We started from an 85-residue minibinder that lay edge to edge with a strand of its target, an IPExxxVDY family protein from Bacteroidota.

The target sequence, possibly just one domain of the protein, was: MSAKKIKLVVPPPQFTLIAISCFETLHKFVWLANSHLNLQLSESDALKMPSVDVGLKEVDGLIEFPLFRDEVSNPEITFLVVKNRIDRQSLLKELHNIDYLFIIKEFHKGFDSDVICQRLKTIPGVMAAIPVDPTKLGSLNHILNS

The starting binder was: GPPPYVFELELTVEELKTAKAGDVYPLNVLSDNGKIPDPKAYIDGVDKDPDDPNKYDVFLIIRDEGRKIAVKTLDIDLNKDFTVQ

Predicted complex (target, then binder):
């Protein structure tokens, strides 16, 4: 009997991006999010970006944006929280006033971003939770997929 | 947007005929940009046509480690080319 080769085409993951304005520290926001949303966000390798020092000729290294990841609460969904602001630099430059990025990575569409935004607004310290076009992630998609 | 991932399941006709829930097969990676290094297809079930023993559906779950990344149905006709849904 001859072997058959069957191609299986799988869509790439889809992202939901929610901008969070919050007066709590990152670790406290994550702890509250875990409690209020029943998640298991835990610290992961930070996102490393070139440092840009305003008013100087040369950038000396990489700036690290802390990242929290939950790949255990739901087998089909990854939850991510990343700090958007470090020093004078923003991970997403269009979102200067945003403290945290809440990101949902899923291979099957099942999340209503309005429902998630409403739940995020219930977290103590959150002043705003705003859905953002996930294409704003741009080149960061390949980093977040690792 | 980014391109889709493309995997390849290689099975003999004998393996297709005897496929049952719980069987696990490795997948060849044709395109994934290095993101899914060791995908596997799990047989979730088989639904045989009661009127034609050469026709049946195989339900697959594609996993990356423990994470489910796709569900596929193979429409098998042993006399024809296979289709995926």
């Amino acid at each position: 009997m001859s072997a058959k080769k069957i191609k299986l085409v799988v869509p790439p993951p889809q992202f939901t991006l929610i901008a969070i304005s919050c007066f709590e520290t990152l670790h406290k926001f994550v702890w509250l999010a875990n409690s209020h949303l029943n998640l298991q966000l835990s610290e992961s390798d930070a996102l490393k970006m070139p440092s840009v020092d305003v008013g100087l000729k040369e950038v000396d290294g990489l700036i690290e944006f802390p990242l929290f990841r939950d790949e255990v609460s739901n087998p089909e969904i990854t939850f991510l929280v990343v700090k958007n602001r470090i020093d004078r630099q923003s991970l997403l430059k269009e979102l200067h006033n945003i403290d945290y990025l809440f990101i949902i990575k899923e291979f099957h569409k099942g999340f209503d971003s309005d429902v998630i935004c409403q739940r995020l607004k219930t977290i103590p310290g959150v002043m705003a939770a705003i859905p953002v076009d996930p294409t704003k992630l741009g080149s960061l998609n390949h980093i977040l997929n690792s | 947007g980014p391109p889709p991932y493309v995997f390849e399941l290689e099975l003999t006709v004998e393996e297709l005929k005897t496929a049952k829930a719980g069987d696990v097969y490795p997948l060849n990676v044709l395109s994934d940009n290095g993101k899914i290094p060791d995908p596997k297809a799990y047989i979730d079930g088989v639904d045989k046509d009661p009127d034609d023993p050469n026709k049946y559906d195989v339900f697959l779950i594609i996993r990356d480690e423990g994470r489910k990344i796709a569900v596929k149905t193979l429409d098998i006709d042993l006399n024809k080319d296979f289709t995926v849904q």

The structures and binding effects you will hear about are all computed estimates, which only experiments could confirm.

The binder's first strand ran antiparallel to the target's N-terminal strand, with binder Y5, F7, L9 and L11 making backbone hydrogen bonds to target V10, L8, I6 and K4, respectively. Binder L27, L60, I62 and V84 gathered around target L8. The binder's sixth strand reached a second patch, where its R67 and K68 formed salt bridges with target E71 and E76. A script then chose mutations, building each mutant on the best design so far, which I'll call the current lead.

The first mutant, F7Q/V13G, was flagged for a possible large loss of predicted affinity. Binder F7 had rested against target V10, and binder V13, in the first helix, against target M1 and K4. The mutant could not be placed reliably, so I have no new contacts to describe. Both mutations removed hydrophobic surface, and glycine can also loosen a helix, so either might have been responsible.

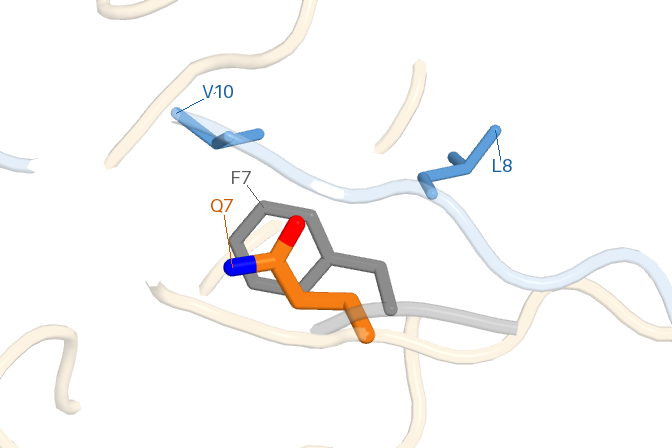
F7Q is shown beside target L8 and V10, with the old side chain gray, the new one orange and the target's residues blue. Dashes in these pictures mark polar contacts in a single prediction; some don't hold up in repeat predictions, and the text doesn't count them.

The calculation placed Y5F/E14I about level with the current lead. Binder position 5 kept its backbone bond to target V10 but lost its packing on target P12, P13 and F107, while position 14 gave up only a glancing touch on target M1. Elsewhere, binder K68 lost its salt bridge and binder R63 gained one. Apparently the tyrosine's packing could be spared or offset.

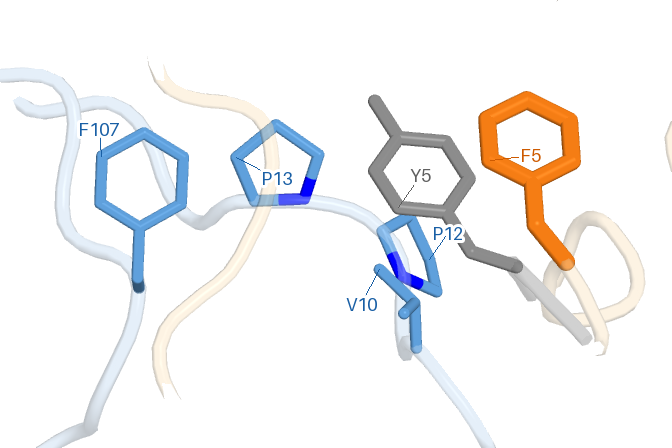
Y5F is shown with target V10, P12, P13 and F107.

One would expect E10L/A70K to bind more weakly than the current lead. Binder L10 still touched target K5, but no longer A3, and lacked the glutamate's complementary charge. Binder K70 reached beyond target V10 to F107, H108 and a salt bridge with E76. Meanwhile binder K68 lost its own bridge to that glutamate and its backbone bond to target P75, so the new lysine may simply have displaced a useful neighbor.

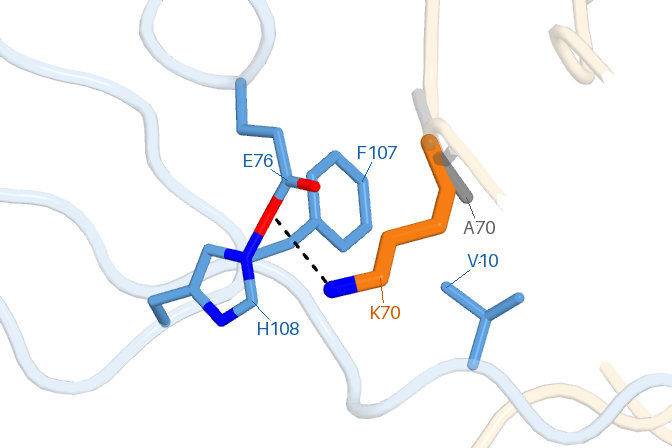
A70K is shown with target V10, E76, F107 and H108, the old binder laid onto the new pose.

With L27Y/L30A, predicted affinity was diminished. Binder L27, in a loop, had leaned on target L8, and binder L30, in the third strand, on target K7. No dependable pose emerged. Shortening L30 could have removed cover from the lysine's hydrocarbon stem, but this pair could not separate that from the added bulk at 27.

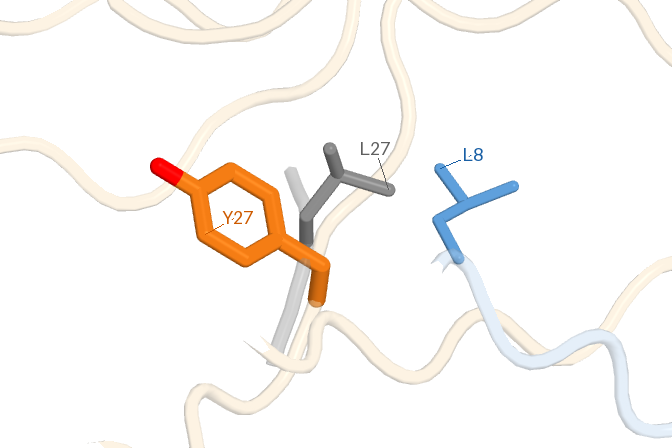
L27Y is shown next to target L8.

K17F/A70F drew a flag for possible affinity loss in the model. Binder K17 had no lasting contact with the target, whereas binder A70 sat against target V10. Again the placement was uncertain. With both lysine and phenylalanine at 70 appearing in weaker mutants, one could suspect that space there was limited.

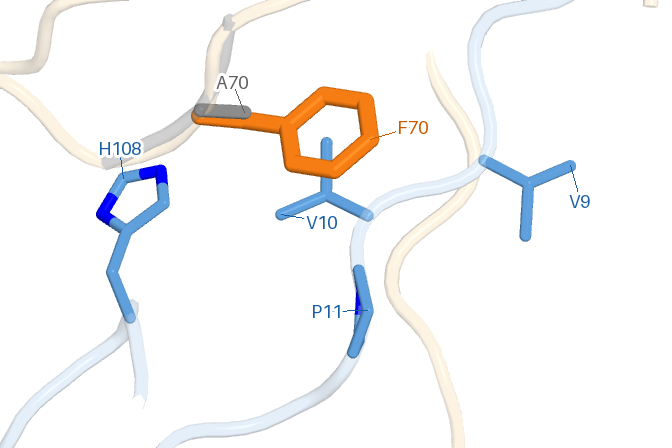
A70F is shown with target V9, V10, P11 and H108, the mutant laid onto the earlier design's pose.

L11R/L27Y came out roughly even with the current lead in predicted binding. The pose shifted: binder position 11 now made its backbone bond to target I6 instead of K4, and binder Y27 left target L8. A new salt bridge from binder E10 to target K5 may have compensated. Since L27Y was tolerated here, suspicion for the earlier loss leaned toward L30A, although the shift clouded the comparison.

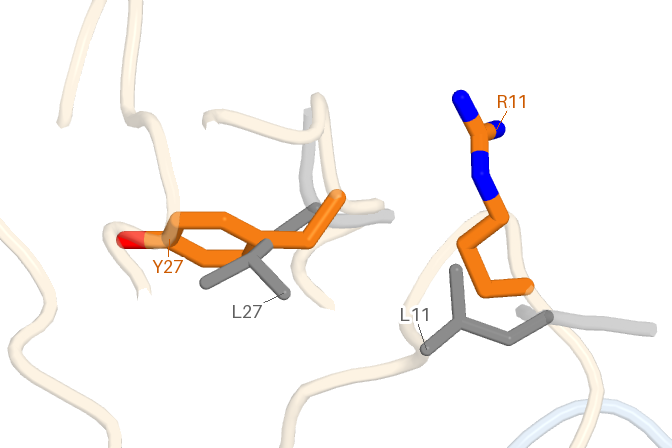
L11R/L27Y is shown with the old binder laid onto the new pose, no target residue being close enough to draw.

Y5R/K72Y would be expected to bind far more tightly, and it became the current lead. Binder R5 kept the backbone bond to target V10 without the tyrosine's packing. In the sixth strand, binder K72 had offered a hydrogen bond to the backbone of target V9, whereas Y72 lay across target L8, V9 and V10. A broad ring suits that hydrophobic stretch and plausibly helped, though the mutations were not tested apart. Binder F7 also gained contact with target L8, as binder L27, L60 and I62 withdrew from it.

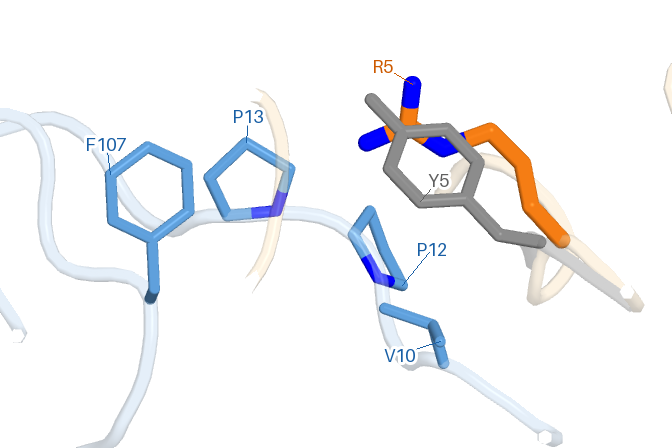
Y5R is shown with target V10, P12, P13 and F107.

For R5Q/F7W, computed affinity was sharply diminished, and no trustworthy pose remained. Both binder positions had made backbone bonds in the paired strand, with F7 also fitting against target L8 and V10. Tryptophan may have been too large for that spot, though losing the arginine could also have mattered.

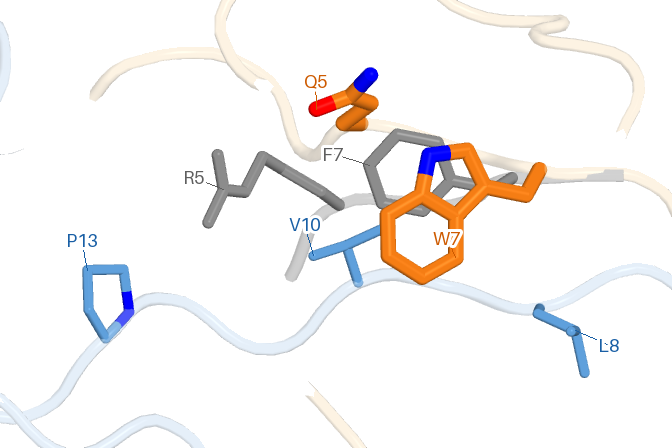
R5Q/F7W is shown with target L8, V10 and P13.

E10L/R67N was flagged as a possible large loss in modelled affinity. Binder L10 again kept target K5 and lost A3. In the current lead, binder R67 lay against target R69 and S146, despite the neighboring positive charge. Asparagine removed that repulsion but kept only a hydrogen bond to the backbone of target S146, and binder L30 left target K7. Any electrostatic relief was evidently not enough.

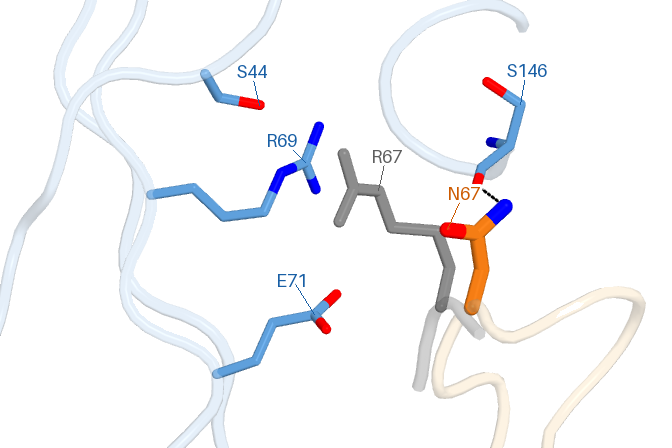
R67N is shown with target S44, R69, E71 and S146.

The prediction put F7Y/L11F about level with the current lead. Binder Y7 kept its backbone bond and its contact with target V10, though it stopped packing on L8. Binder F11 kept its backbone bond too, and added packing on target K4 and I6, for no net benefit. Position 7 thus seemed to accept a ring close to phenylalanine in size.

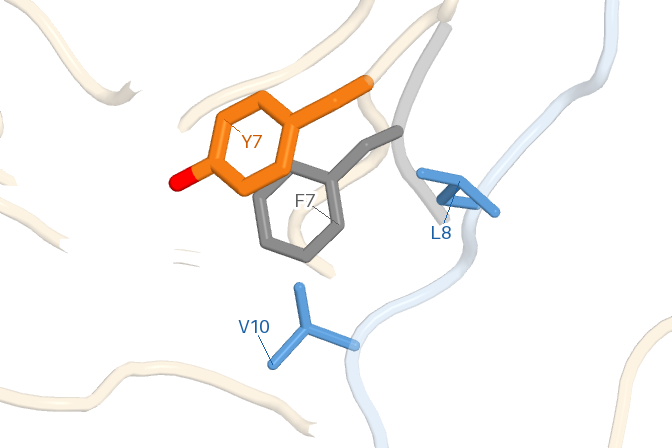
F7Y is shown beside target L8 and V10.

One would expect E10Y/V71H to bind much more weakly. Binder Y10, like the leucine before it, touched target K5 but lost A3 and the negative charge. Binder V71 had nestled against target E76 and F107; histidine kept E76 and made a backbone hydrogen bond to target H108, but left F107. Trading a compact hydrophobic contact for a polar one may have added to the cost.

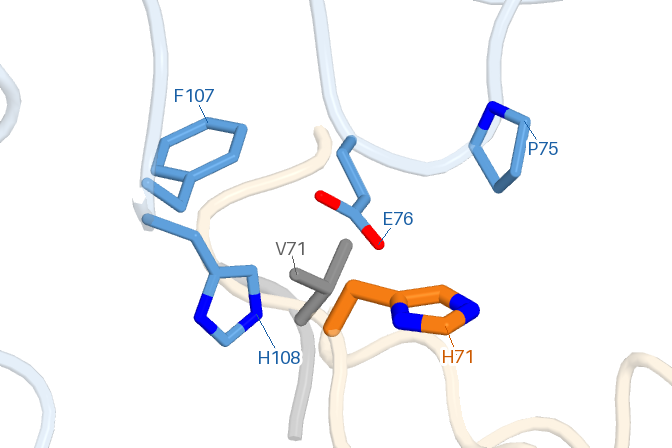
V71H is shown with target P75, E76, F107 and H108.

Predicted affinity also fell steeply with V13Y/R67Q. Binder position 13 only grazed target S2, before and after. Binder Q67 looked comfortable, hydrogen bonding to target R69 and the backbone of S146 and touching N145. Those contacts did not explain the result, although elsewhere binder K68 lost a bond to the backbone of target I77 and binder F7 stopped packing on target L8.

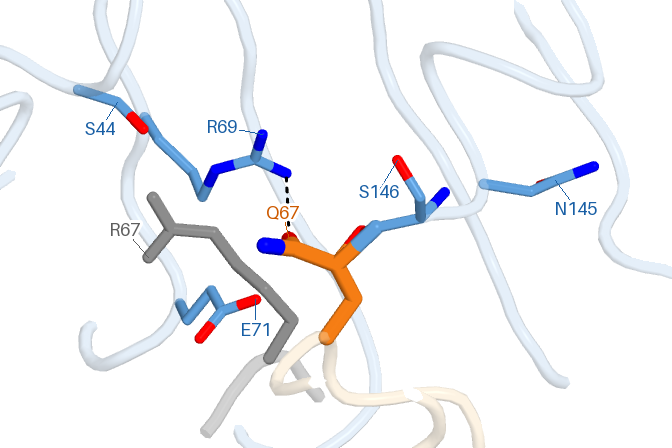
R67Q is shown with target S44, R69, E71, N145 and S146.

L9A/K68Y raised a flag for a possible steep drop in computed affinity. Binder A9 preserved the backbone bond to target I6. Binder K68, however, had hydrogen bonded to the backbone of target E71, N74, P75 and I77, and tyrosine retained only a backbone link to P75, with packing on P75 and E76. A lysine's ammonium group can satisfy several carbonyls at once, which probably made it hard to replace.

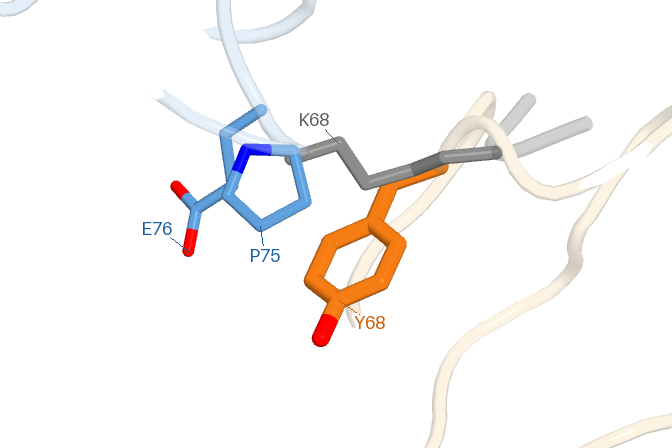
K68Y is shown with target P75 and E76, the old binder laid onto the new pose.

The model placed L11I/L30Y below the current lead. Binder I11 still bonded to the backbone of target K4, and binder Y30 still rested on target K7. Binder F7 lost its packing on target L8, but that had also happened in a neutral mutant, so the contacts offered no clear explanation.

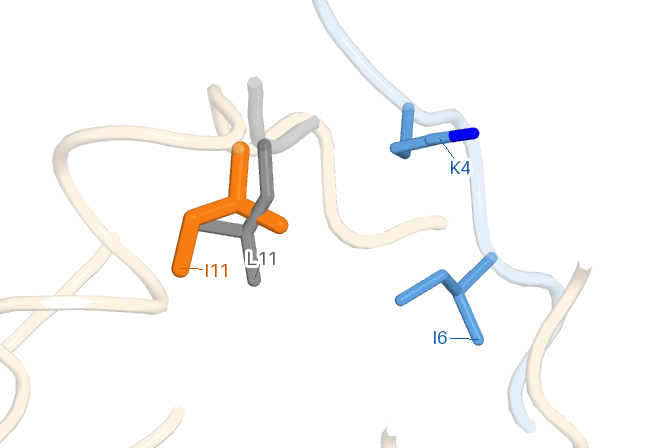
L11I is shown with target K4 and I6.

E8P/A70S would be expected to bind far more weakly. Binder E8 had lain against target K5, while proline only brushed target I6. Binder S70 stayed on target V10 as alanine had. Proline lacks an amide hydrogen and restricts the backbone, so it may have distorted the paired strand, though a hydroxyl beside valine could also have been unfavorable.

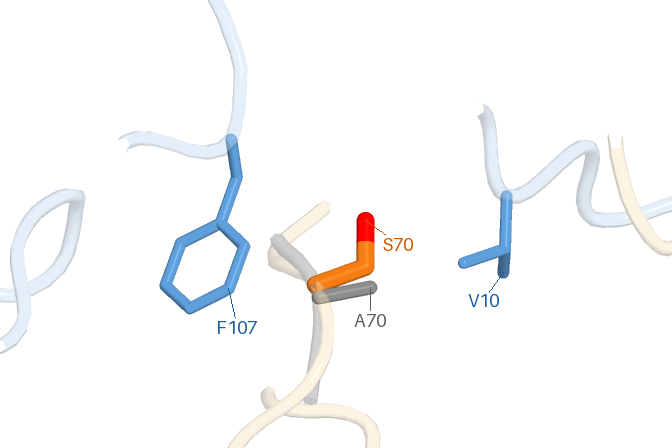
A70S is shown with target V10 and F107.

R67P/K68R left predicted affinity greatly diminished. Binder P67 lost target R69 and S146 and scarcely reached E71. Binder R68 formed a salt bridge with target E76, but the lysine's hydrogen bonds to the target backbone vanished. Positive charge alone apparently did not suffice, although the neighboring proline confounded that reading.

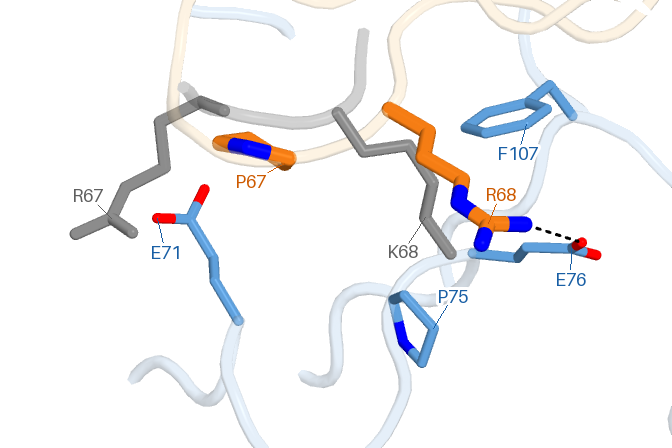
R67P/K68R is shown with target E71, P75, E76 and F107, the old binder laid onto the new pose.

D64N/A70G was flagged for a possible gain in predicted affinity, and it took over as the current lead. Binder position 64 made no persistent target contact either way, and binder G70 only skimmed target V10 and F107. The gains lay elsewhere, including hydrogen bonds from binder R5 to target N145 and from binder K68 to target K105. Removing the methyl group may have let the surfaces settle, consistent with every larger replacement at 70 faring worse, but removing the aspartate's charge could also have helped.

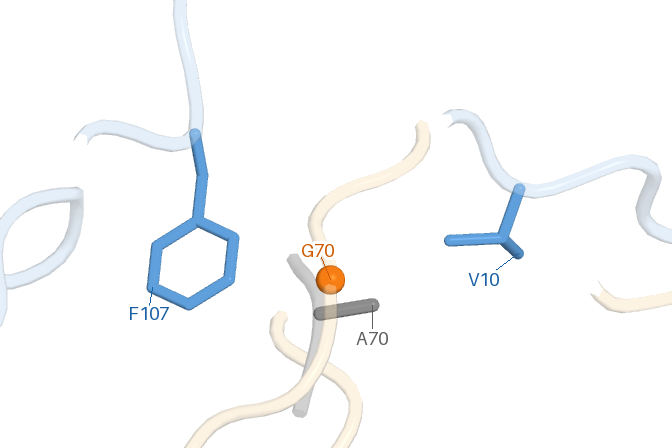
A70G is shown with target V10 and F107.

The calculation placed S31Y/F59K above the current lead, so both mutations were carried forward. Binder position 31 stayed clear of the target. In the fifth strand, binder F59 had made no steady contact, but K59 reached target E76 and formed a salt bridge, while binder K68 gained one with target E71. Charge matching on this acidic patch was the likeliest explanation, though S31Y might have acted indirectly.

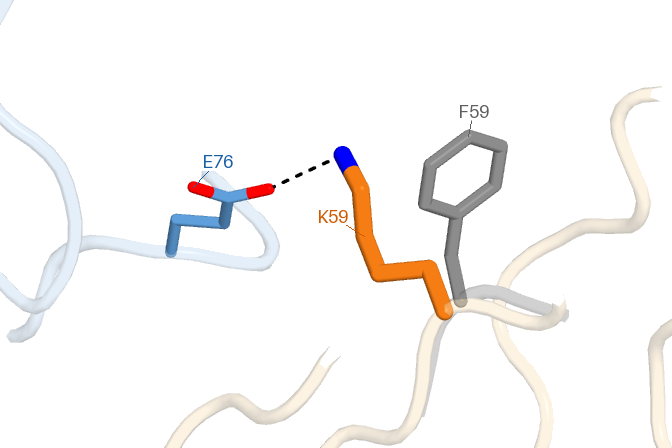
F59K is shown with target E76.

One would expect R5L/K59S to bind more weakly than that current lead. Binder L5 kept the backbone bond to target V10 but could not reproduce the arginine's hydrogen bonds to target N145. Binder S59 no longer reached target E76, and the bridge from binder K68 to target E71 disappeared as well. This supported long, basic side chains at these positions, without telling us which mattered more.

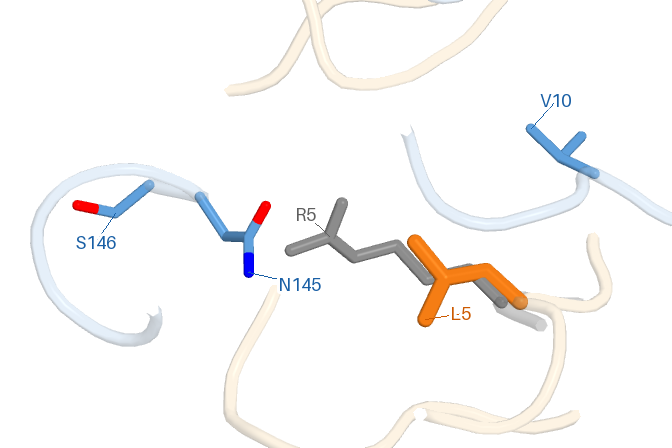
R5L is shown with target V10, N145 and S146.

The best design overall therefore carried Y5R/S31Y/F59K/D64N/A70G/K72Y. It was predicted to bind far better than the start, with a confidently modelled interface.

Its sequence was: GPPPRVFELELTVEELKTAKAGDVYPLNVLYDNGKIPDPKAYIDGVDKDPDDPNKYDVKLIIRNEGRKIGVYTLDIDLNKDFTVQ

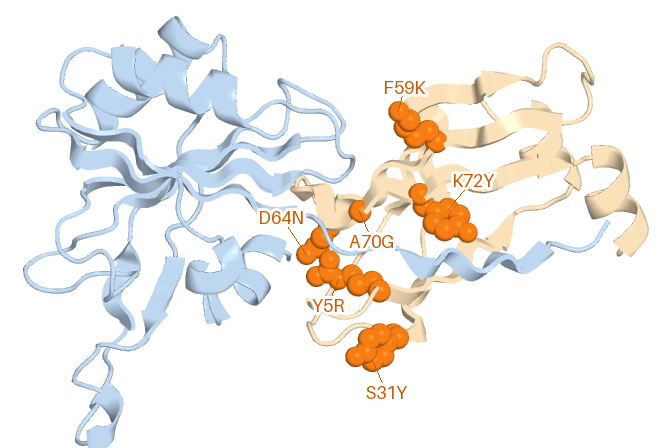
The whole final complex is shown with the target pale blue, the binder pale orange and the side chains that differ from the start as orange spheres.

So what does this target want? Bearing in mind that mutations always came in pairs, the predictions favor an intact binder strand, paired through positions 5, 7, 9 and 11 with target V10, L8, I6 and K4. They favor hydrophobic cover for target L8 to V10, from phenylalanine or tyrosine at binder 7 and tyrosine at 72, with very little side chain at 70. Around the target's acidic patch, they favor binder lysines at 59, for target E76, and at 68, for target E71 and the nearby backbone carbonyls. Arginine at binder 5 suits target N145, and binder E10, L30, R67 and V71 look worth keeping.

The predictions argue against proline in the contacting strands, glutamine or tryptophan at binder 7, bulk at 70, and replacing K68 even with arginine. They also caution against trusting an attractive new contact by itself, since several mutants gained a hydrogen bond or salt bridge and were still predicted to bind more weakly.